The starting design was a 77-residue minibinder that laid two helices against a hemerythrin-like domain-containing protein from Desulfovibrio.

Target sequence: MSYIEWSDELSVGYAQLDAQHKVMLEIINELFDSVSHGAGWAAMALIGVRLMEYSQVHFDAEEELMRACDFPGLALHQQEHIRFMEKIRDFMVAVEEGQSTGMLPMELFHFLQSWLAEHIMRMDKEYSVYCRTHQGAA

Starting sequence: PRRRDREIRRRKAELMMEMIAIPAVKILKMARRYAREANDDDGGDDDELDRLRRQLEELIAIFPRMIPHFFDWLRRD

Folding the sequences together gives this model.
Amino acid sequence: MSYIEWSDELSVGYAQLDAQHKVMLEIINELFDSVSHGAGWAAMALIGVRLMEYSQVHFDAEEELMRACDFPGLALHQQEHIRFMEKIRDFMVAVEEGQSTGMLPMELFHFLQSWLAEHIMRMDKEYSVYCRTHQGAA
Amino acid sequence: PRRRDREIRRRKAELMMEMIAIPAVKILKMARRYAREANDDDGGDDDELDRLRRQLEELIAIFPRMIPHFFDWLRRD
Repeated sequence: MSYIEWSDELSVGYAQLDAQHKVMLEIINELFDSVSHGAGWAAMALIGVRLMEYSQVHFDAEEELMRACDFPGLALHQQEHIRFMEKIRDFMVAVEEGQSTGMLPMELFHFLQSWLAEHIMRMDKEYSVYCRTHQGAA
Repeated sequence: PRRRDREIRRRKAELMMEMIAIPAVKILKMARRYAREANDDDGGDDDELDRLRRQLEELIAIFPRMIPHFFDWLRRD
């Protein structure tokens, strides 16, 4: 399984949010590298903490934009953001419990990677199109 | 909607708290294991203890940035 690299298809049309998506992809790819090279538990934990912290910064920015333009799907977005954060927490629990096995962290990495790309392409573009076509919120 | 926003912020704060607690508990378990092994007359691997210390220091360096943010989430309501 390879990295997900940034491509312009992932753009949501807001430079700040695009930059944040790139940072999140970079951190997830660092996690993949850490698992692939057999990094110790604490190294993987540090990357997981950075991902959770940055996800909060990013999700707060998205939710603020959605709130400002009265996007009707805000609540569903917030639920998906919580689910993503719960998966990061699950990754940390799995790493703490099974750091010597290695396989479960890789499955959780694939979930995080796929979730982020799918979330951007389906849900984030939805609010982006809505907010741009309802310019009273910009 | 204000009630839902408050509940979401509280859930996020809980998840951030768990992200701090999980590695802290693991580090304590490892420190206790190394204390027991030192009593078992194997004074051999200071390199591993140094690695654990550096890893703990790296985690501690992150927590100050998270602590004010964490309490901001708890207090916003």

The binder's first helix made most of the contacts. Leu15 and Met19 rested on a patch formed by target Met52, Met85 and Met92, with salt bridges nearby. The second helix lay against target Leu46 and Val49. All structures and outcomes here were computed predictions, and none was measured experimentally.

Each trial modified the best design so far, called the reference. Substituted residues belong to the binder, and their contact partners to the target.

## Trial 1

Ile8→Asn + Met19→Phe + Lys29→Arg altered the first helix. Ile8 had touched target Gln78 and Ile82, Met19 had nestled among target Val49, Met52, Ile88 and Met92, and Lys29 had grazed target Glu96.

The modelled interface deteriorated, and the reference stood. The binder shifted, with Phe19 against target Met52 and Met85. Asn8 and Arg29 gained hydrogen bonds, but perhaps too little to offset the lost Asp5 salt bridge and Met16 packing.

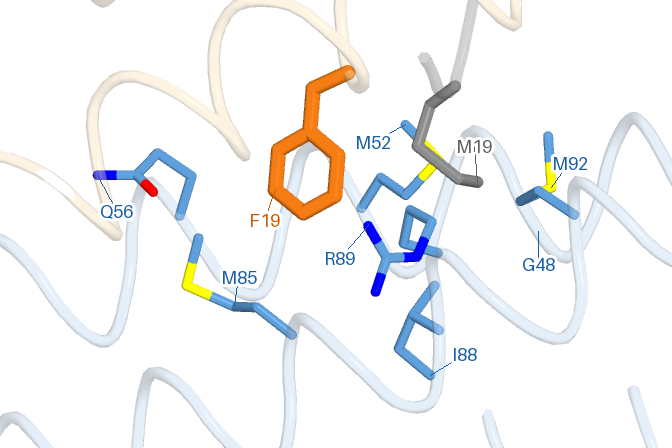
Met19→Phe is shown near target Met52, Met85 and Met92, with the old side chain gray, the new one orange and target residues blue. Throughout, dashed lines are the polar contacts of just the one model drawn; the text counts only contacts that most of the models share.

## Trial 2

In Leu15→Ile + Glu18→Pro + Lys26→Arg, the leucine had touched target Met85, Glu86 and Arg89, the glutamate had paired with Arg89, and the lysine had reached target Trp41 and Glu96.

The set was predicted to weaken binding and was dropped. Ile15 kept its packing, but Pro18 lost contact and Arg26 lacked the lysine's hydrogen bond to the target backbone. Proline may also have strained the helix.

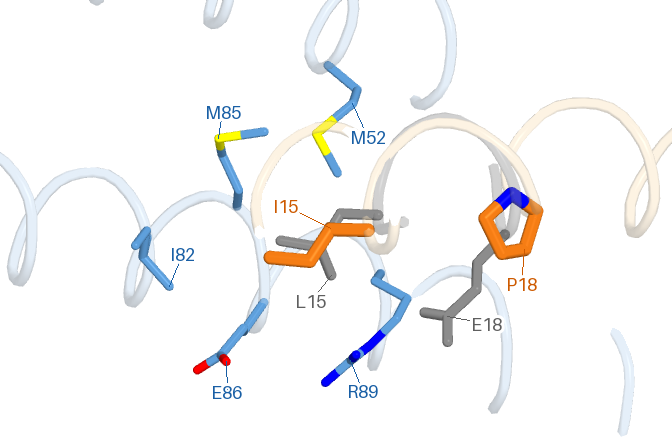
Leu15→Ile + Glu18→Pro appear beside target Met85, Glu86 and Arg89.

## Trial 3

Arg4→Pro + Met19→Leu + Gln55→Phe replaced residues touching target Ala75, the methionine patch and Ala42, respectively.

The modelled interface deteriorated, so nothing was kept. Phe55 gained packing around target Trp41, but Pro4 lost contact and Leu19 missed target Gly48, Ile88 and Arg89, possibly because leucine reaches less far than methionine.

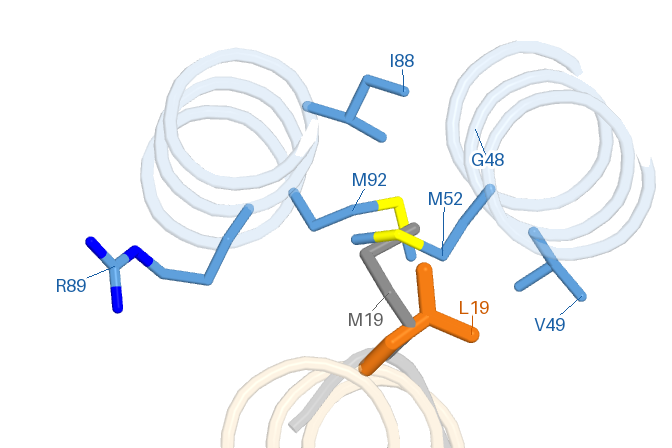
Met19→Leu is shown among target Val49, Met52 and Met92.

## Trial 4

Next came Leu15→Asn + Ile27→Met + Glu58→Tyr, at residues that had rested on target Met85, Trp41 and Leu46, respectively.

The set was predicted to weaken binding greatly and was discarded. No reliable binding arrangement emerged, so contacts could not explain why. Placing polar asparagine against a largely nonpolar surface was one plausible cause.

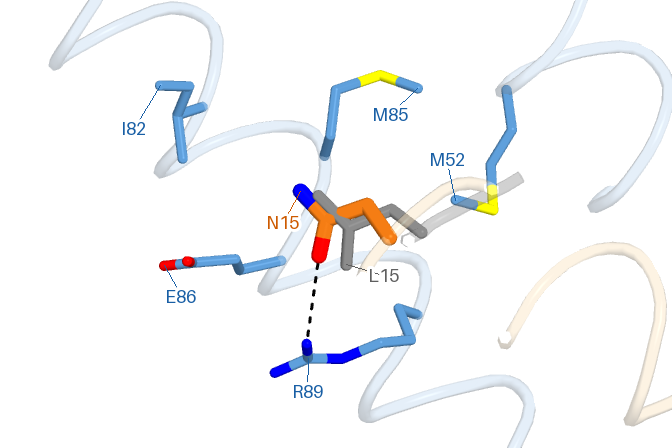
Leu15→Asn is shown with target Ile82, Met85 and Arg89.

## Trial 5

Before Arg2→Glu + Asp5→Tyr + Met19→Phe, Arg2 had no lasting partner, Asp5 paired with target Arg67, and Met19 lay in the methionine patch.

The modelled interface improved, and this design became the reference. Neither Glu2 nor Tyr5 held a contact. The binder shifted, setting Phe19 against target Met52, Gln56 and Met85, and Pro23 against target Val49. Aromatic rings pack well with methionine, but Phe19 had also appeared in the rejected trial 1, so any benefit probably depended on the accompanying substitutions.

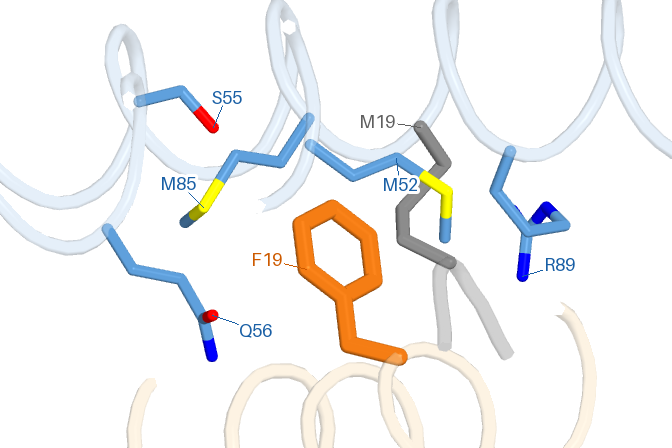
Met19→Phe is shown near target Met52, Gln56 and Met85, with the old binder superimposed on the new pose.

## Trial 6

Ile8→Met + Phe19→Met + Arg76→Lys followed. Ile8 had touched target Ala75 and Gln79, Phe19 had met target Met52 and Met85, and Arg76 had sat near the like charge of target Arg67.

The modelled interface deteriorated, leaving the reference in place. The binder moved again, and Met19 returned toward target Val49 and Met92. Losing the ring may have outweighed Met8's packing and any relief of charge repulsion.

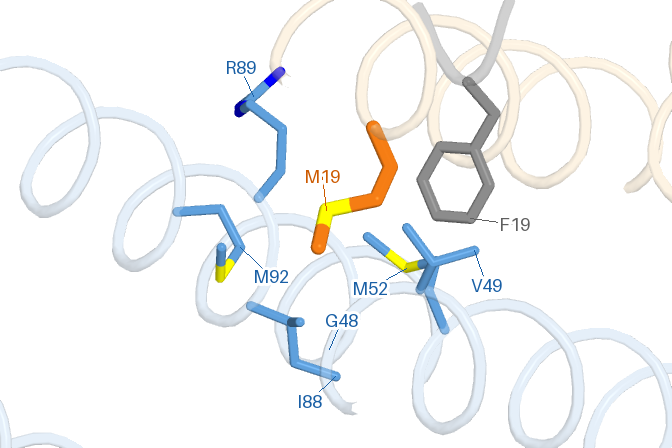
Phe19→Met is shown near target Val49, Met52 and Met92, with the old binder superimposed on the new pose.

## Trial 7

The single substitution Lys26→Leu replaced a residue that had touched target Ala45 and Met92 and formed a salt bridge with target Glu96.

It was predicted to strengthen binding and was carried forward. Leu26 settled against target Trp41, Ala45 and Glu96, while Lys29 gained a hydrogen bond to that glutamate's backbone. This site apparently favored nonpolar packing over the salt bridge.

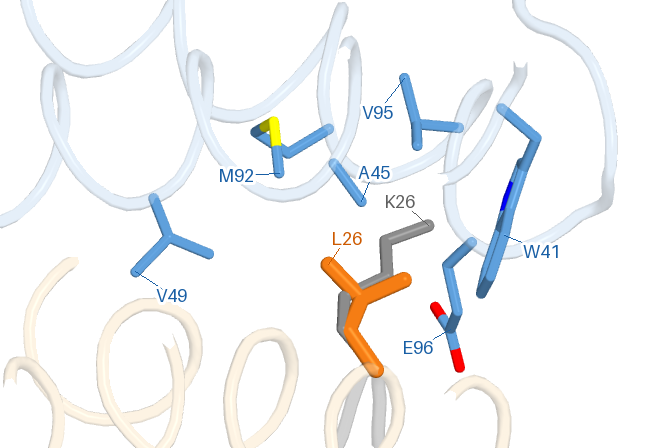
Lys26→Leu appears beside target Trp41, Ala45 and Glu96.

## Trial 8

Leu26→Lys + Leu59→Phe + Arg65→Ser involved both helices. Leu26 had touched target Trp41 and Ala45, Leu59 had covered target Leu46 and Val49, and Arg65 had paired with target Glu53.

The modelled interface deteriorated sharply, and the set was dropped. In a shifted pose, Lys26 missed target Ala45, Phe59 moved toward target Trp41, and Ser65 could not supply the salt bridge. Any of these could have contributed.

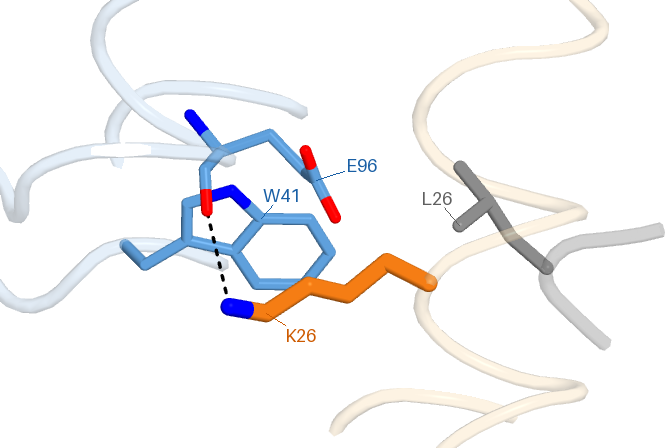
Leu26→Lys is shown near target Trp41 and Glu96, with the old binder superimposed on the new pose.

## Trial 9

Glu18→Gln neutralized a residue that had formed a salt bridge with target Arg89.

Predicted binding was essentially unchanged, and the reference kept Glu18. Gln18 still lay against the arginine and hydrogen-bonded to it, suggesting that a neutral polar partner sufficed.

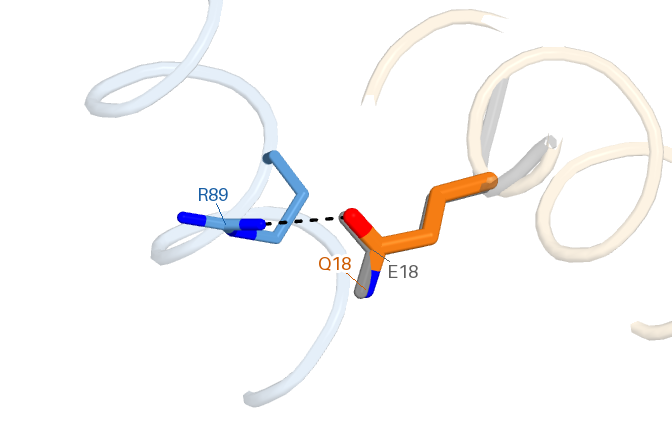
Glu18→Gln is shown with target Arg89.

## Trial 10

Arg4→Glu + Arg11→Glu + His69→Asn came next. Arg4 had touched target Gln79, Arg11 had paired with target Glu86, and His69 had hydrogen-bonded to target Asp60.

The modelled interface held about level, and the reference stayed. Glu4 hydrogen-bonded to target Gln79, while Glu11 and Asn69 made only glancing contacts. The lost interactions were perhaps minor, or offset by the new one.

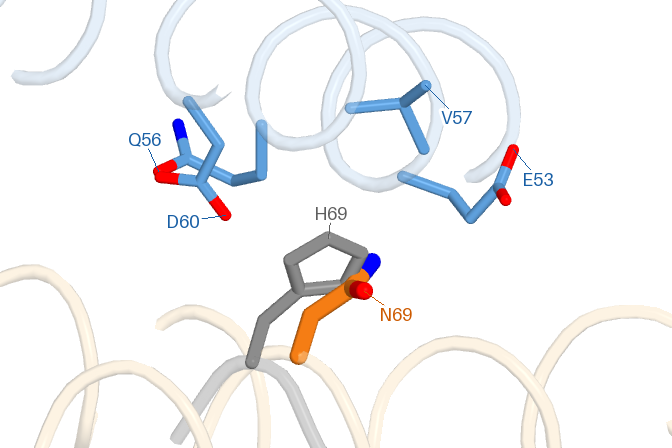
His69→Asn appears near target Gln56, Val57 and Asp60.

## Trial 11

Ile8→His changed a side chain lying against target Ala75, Gln78, Gln79 and Ile82.

Predicted binding scarcely changed, and the substitution was not adopted. His8 only brushed target Gln79 and Ile82, implying that nonpolar packing here contributed little.

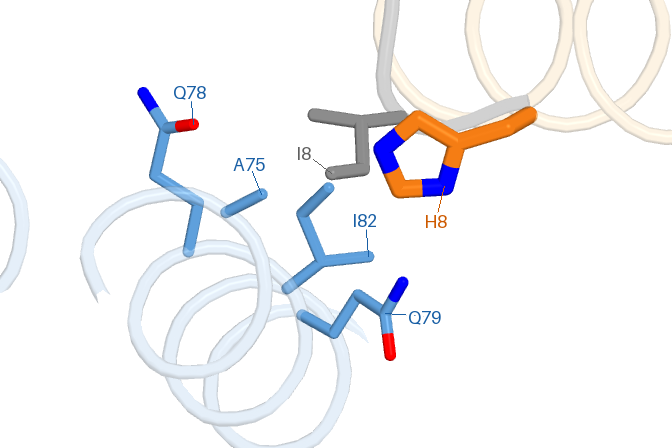
Ile8→His is shown near target Ala75, Gln79 and Ile82.

## Trial 12

In Ile8→Asn + Leu15→Ile + Val25→Ser, Ile8 had touched target Ala75 and its neighbors, Leu15 had covered target Ile82, Met85, Glu86 and Arg89, and Val25 had met target Glu96.

The combination was predicted to strengthen binding and became the reference. Asn8 hydrogen-bonded to the backbone of target Ala75, and Ser25 to target Glu96, while Ile15 kept most of the packing. Lys29 also gained a salt bridge to that glutamate. These polar contacts plausibly helped, though no substitution was isolated, and Asn8 and Ile15 had each appeared in a rejected set.

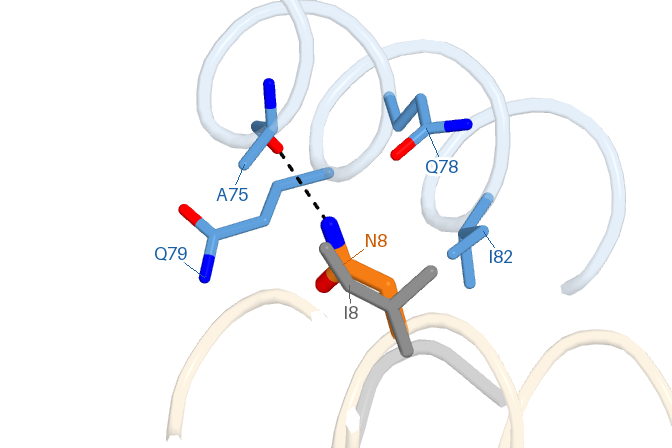
Ile8→Asn appears beside target Ala75 and Ile82.

## Trial 13

Asn8→Ser + Ile22→Thr + Arg33→Tyr followed. Asn8 had bonded to target Ala75, Ile22 had touched target Met92 and Glu96, and Arg33 had rested on target Trp41.

The modelled interface deteriorated, and the reference stood. Tyr33 kept its partner, but Ser8 lost the hydrogen bond, Thr22 retained only target Met92, and Arg4 lost its packing. The smaller side chains probably fell short of the surface.

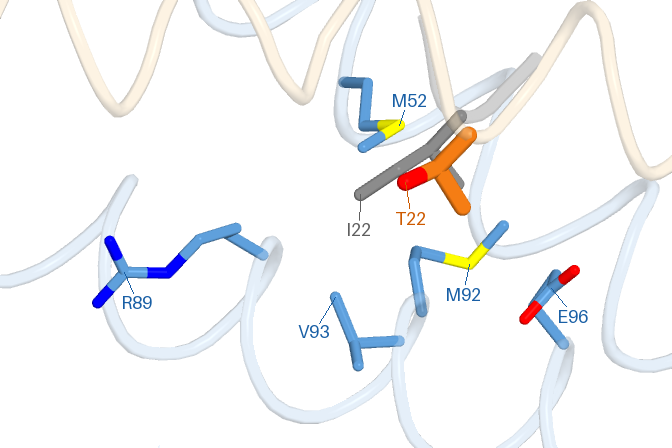
Ile22→Thr is shown with target Met92 and Glu96.

## Trial 14

Arg11→Val + Ser25→Tyr + Arg65→Asn replaced the polar partners of target Glu86, Glu96 and Glu53, respectively.

The set was predicted to weaken binding substantially and was rejected. Val11 and Tyr25 kept some packing, but both salt bridges and the serine's hydrogen bond vanished. Since losing Arg11 had been tolerated in trial 10, positions 25 and 65 seemed the likelier causes.

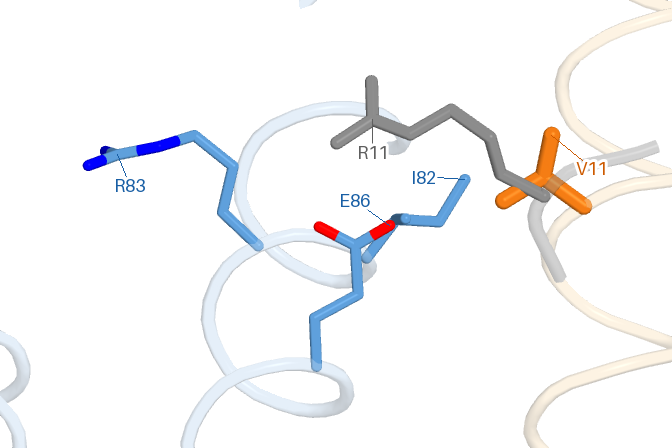
Arg11→Val appears near target Ile82 and Glu86.

## Trial 15

Before Lys29→Arg + Leu52→Val + Leu59→Ala, Lys29 engaged target Trp41 and Glu96, Leu52 skimmed target Ala42, and Leu59 covered target Leu46 and Val49.

The modelled interface deteriorated, so none was retained. Arg29 kept the backbone hydrogen bond without the salt bridge, Val52 held no contact, and Ala59 hardly reached target Leu46. Lost charge pairing and lost nonpolar bulk were both plausible causes.

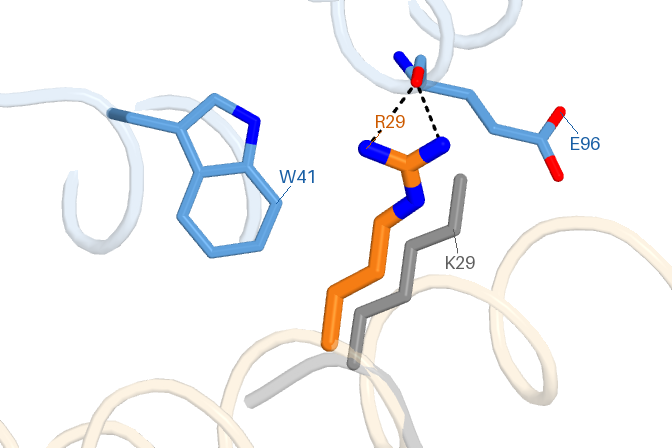
Lys29→Arg is shown beside target Trp41 and Glu96.

## Trial 16

In Asn8→Glu + Phe19→Leu + Ile62→Leu, Asn8 had bonded to target Ala75, Phe19 had touched target Met52, Gln56 and Met85, and Ile62 had met target Val49, Arg50 and Glu53.

The substitutions were predicted to weaken binding and were set aside. Glu8 bonded to target Gln79 instead, Leu19 lost target Met85, and Leu62 lost target Glu53. Leucine may have been too small to span the two methionines.

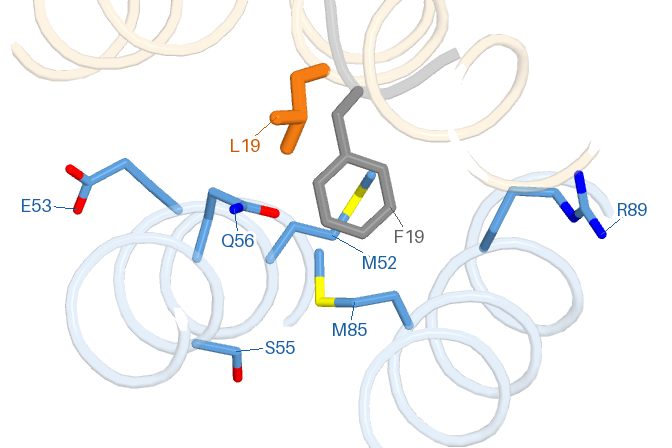
Phe19→Leu appears among target Met52, Gln56 and Met85.

## Trial 17

Ser25→Ala + Leu26→Ile + Glu58→Gln came next. Ser25 had hydrogen-bonded to target Glu96, Leu26 had touched target Trp41, Ala45 and Glu96, and Glu58 had paired with target Arg50.

Predicted binding remained much the same, and the reference was kept. Both polar interactions disappeared and Ile26 touched only target Ala45, suggesting that the lost contacts were dispensable here.

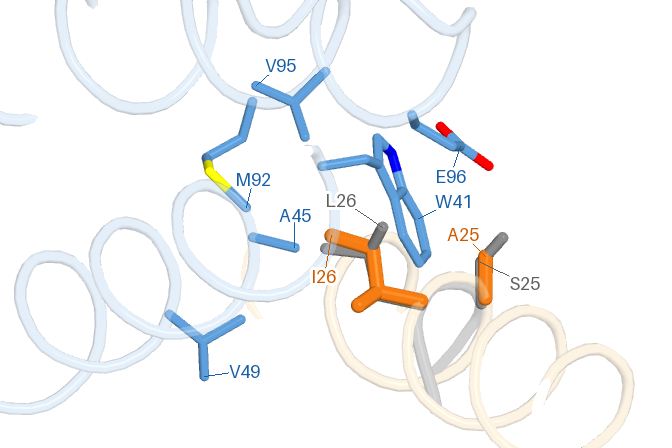
Ser25→Ala + Leu26→Ile are shown near target Trp41, Ala45 and Glu96.

## What the predictions favored

The best design came from trial 12 and carried Arg2→Glu + Asp5→Tyr + Ile8→Asn + Leu15→Ile + Met19→Phe + Val25→Ser + Lys26→Leu. Its interface was confidently modelled, and its predicted binding was far stronger than at the start.

Final sequence: PERRYRENRRRKAEIMMEFIAIPASLILKMARRYAREANDDDGGDDDELDRLRRQLEELIAIFPRMIPHFFDWLRRD

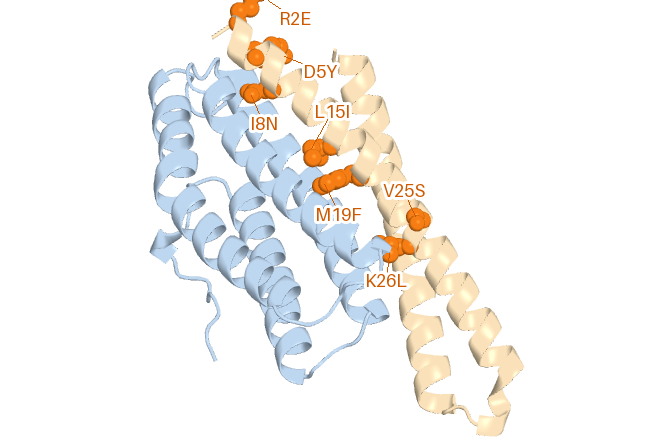
The final complex is shown with the target pale blue, the binder pale orange and side chains that differ from the start as orange spheres.

The predictions favored a nonpolar core with polar edges. The clearest preference, shown by a single substitution, was leucine over lysine at binder position 26, beside target Trp41 and Ala45. Grouped substitutions pointed to phenylalanine at 19 spanning target Met52 and Met85, leucine or isoleucine at 15, isoleucine at 22 against target Met92, and leucine at 59 over target Leu46 and Val49.

At the edges, the favored designs paired Arg65 with target Glu53, and the best paired Lys29 with target Glu96. Binder positions 8, 11 and 18 were more permissive. The substitutions to avoid, each tested only alongside others, were proline in the first helix, asparagine at 15, leucine at 19, phenylalanine or alanine at 59, and short neutral residues at 65.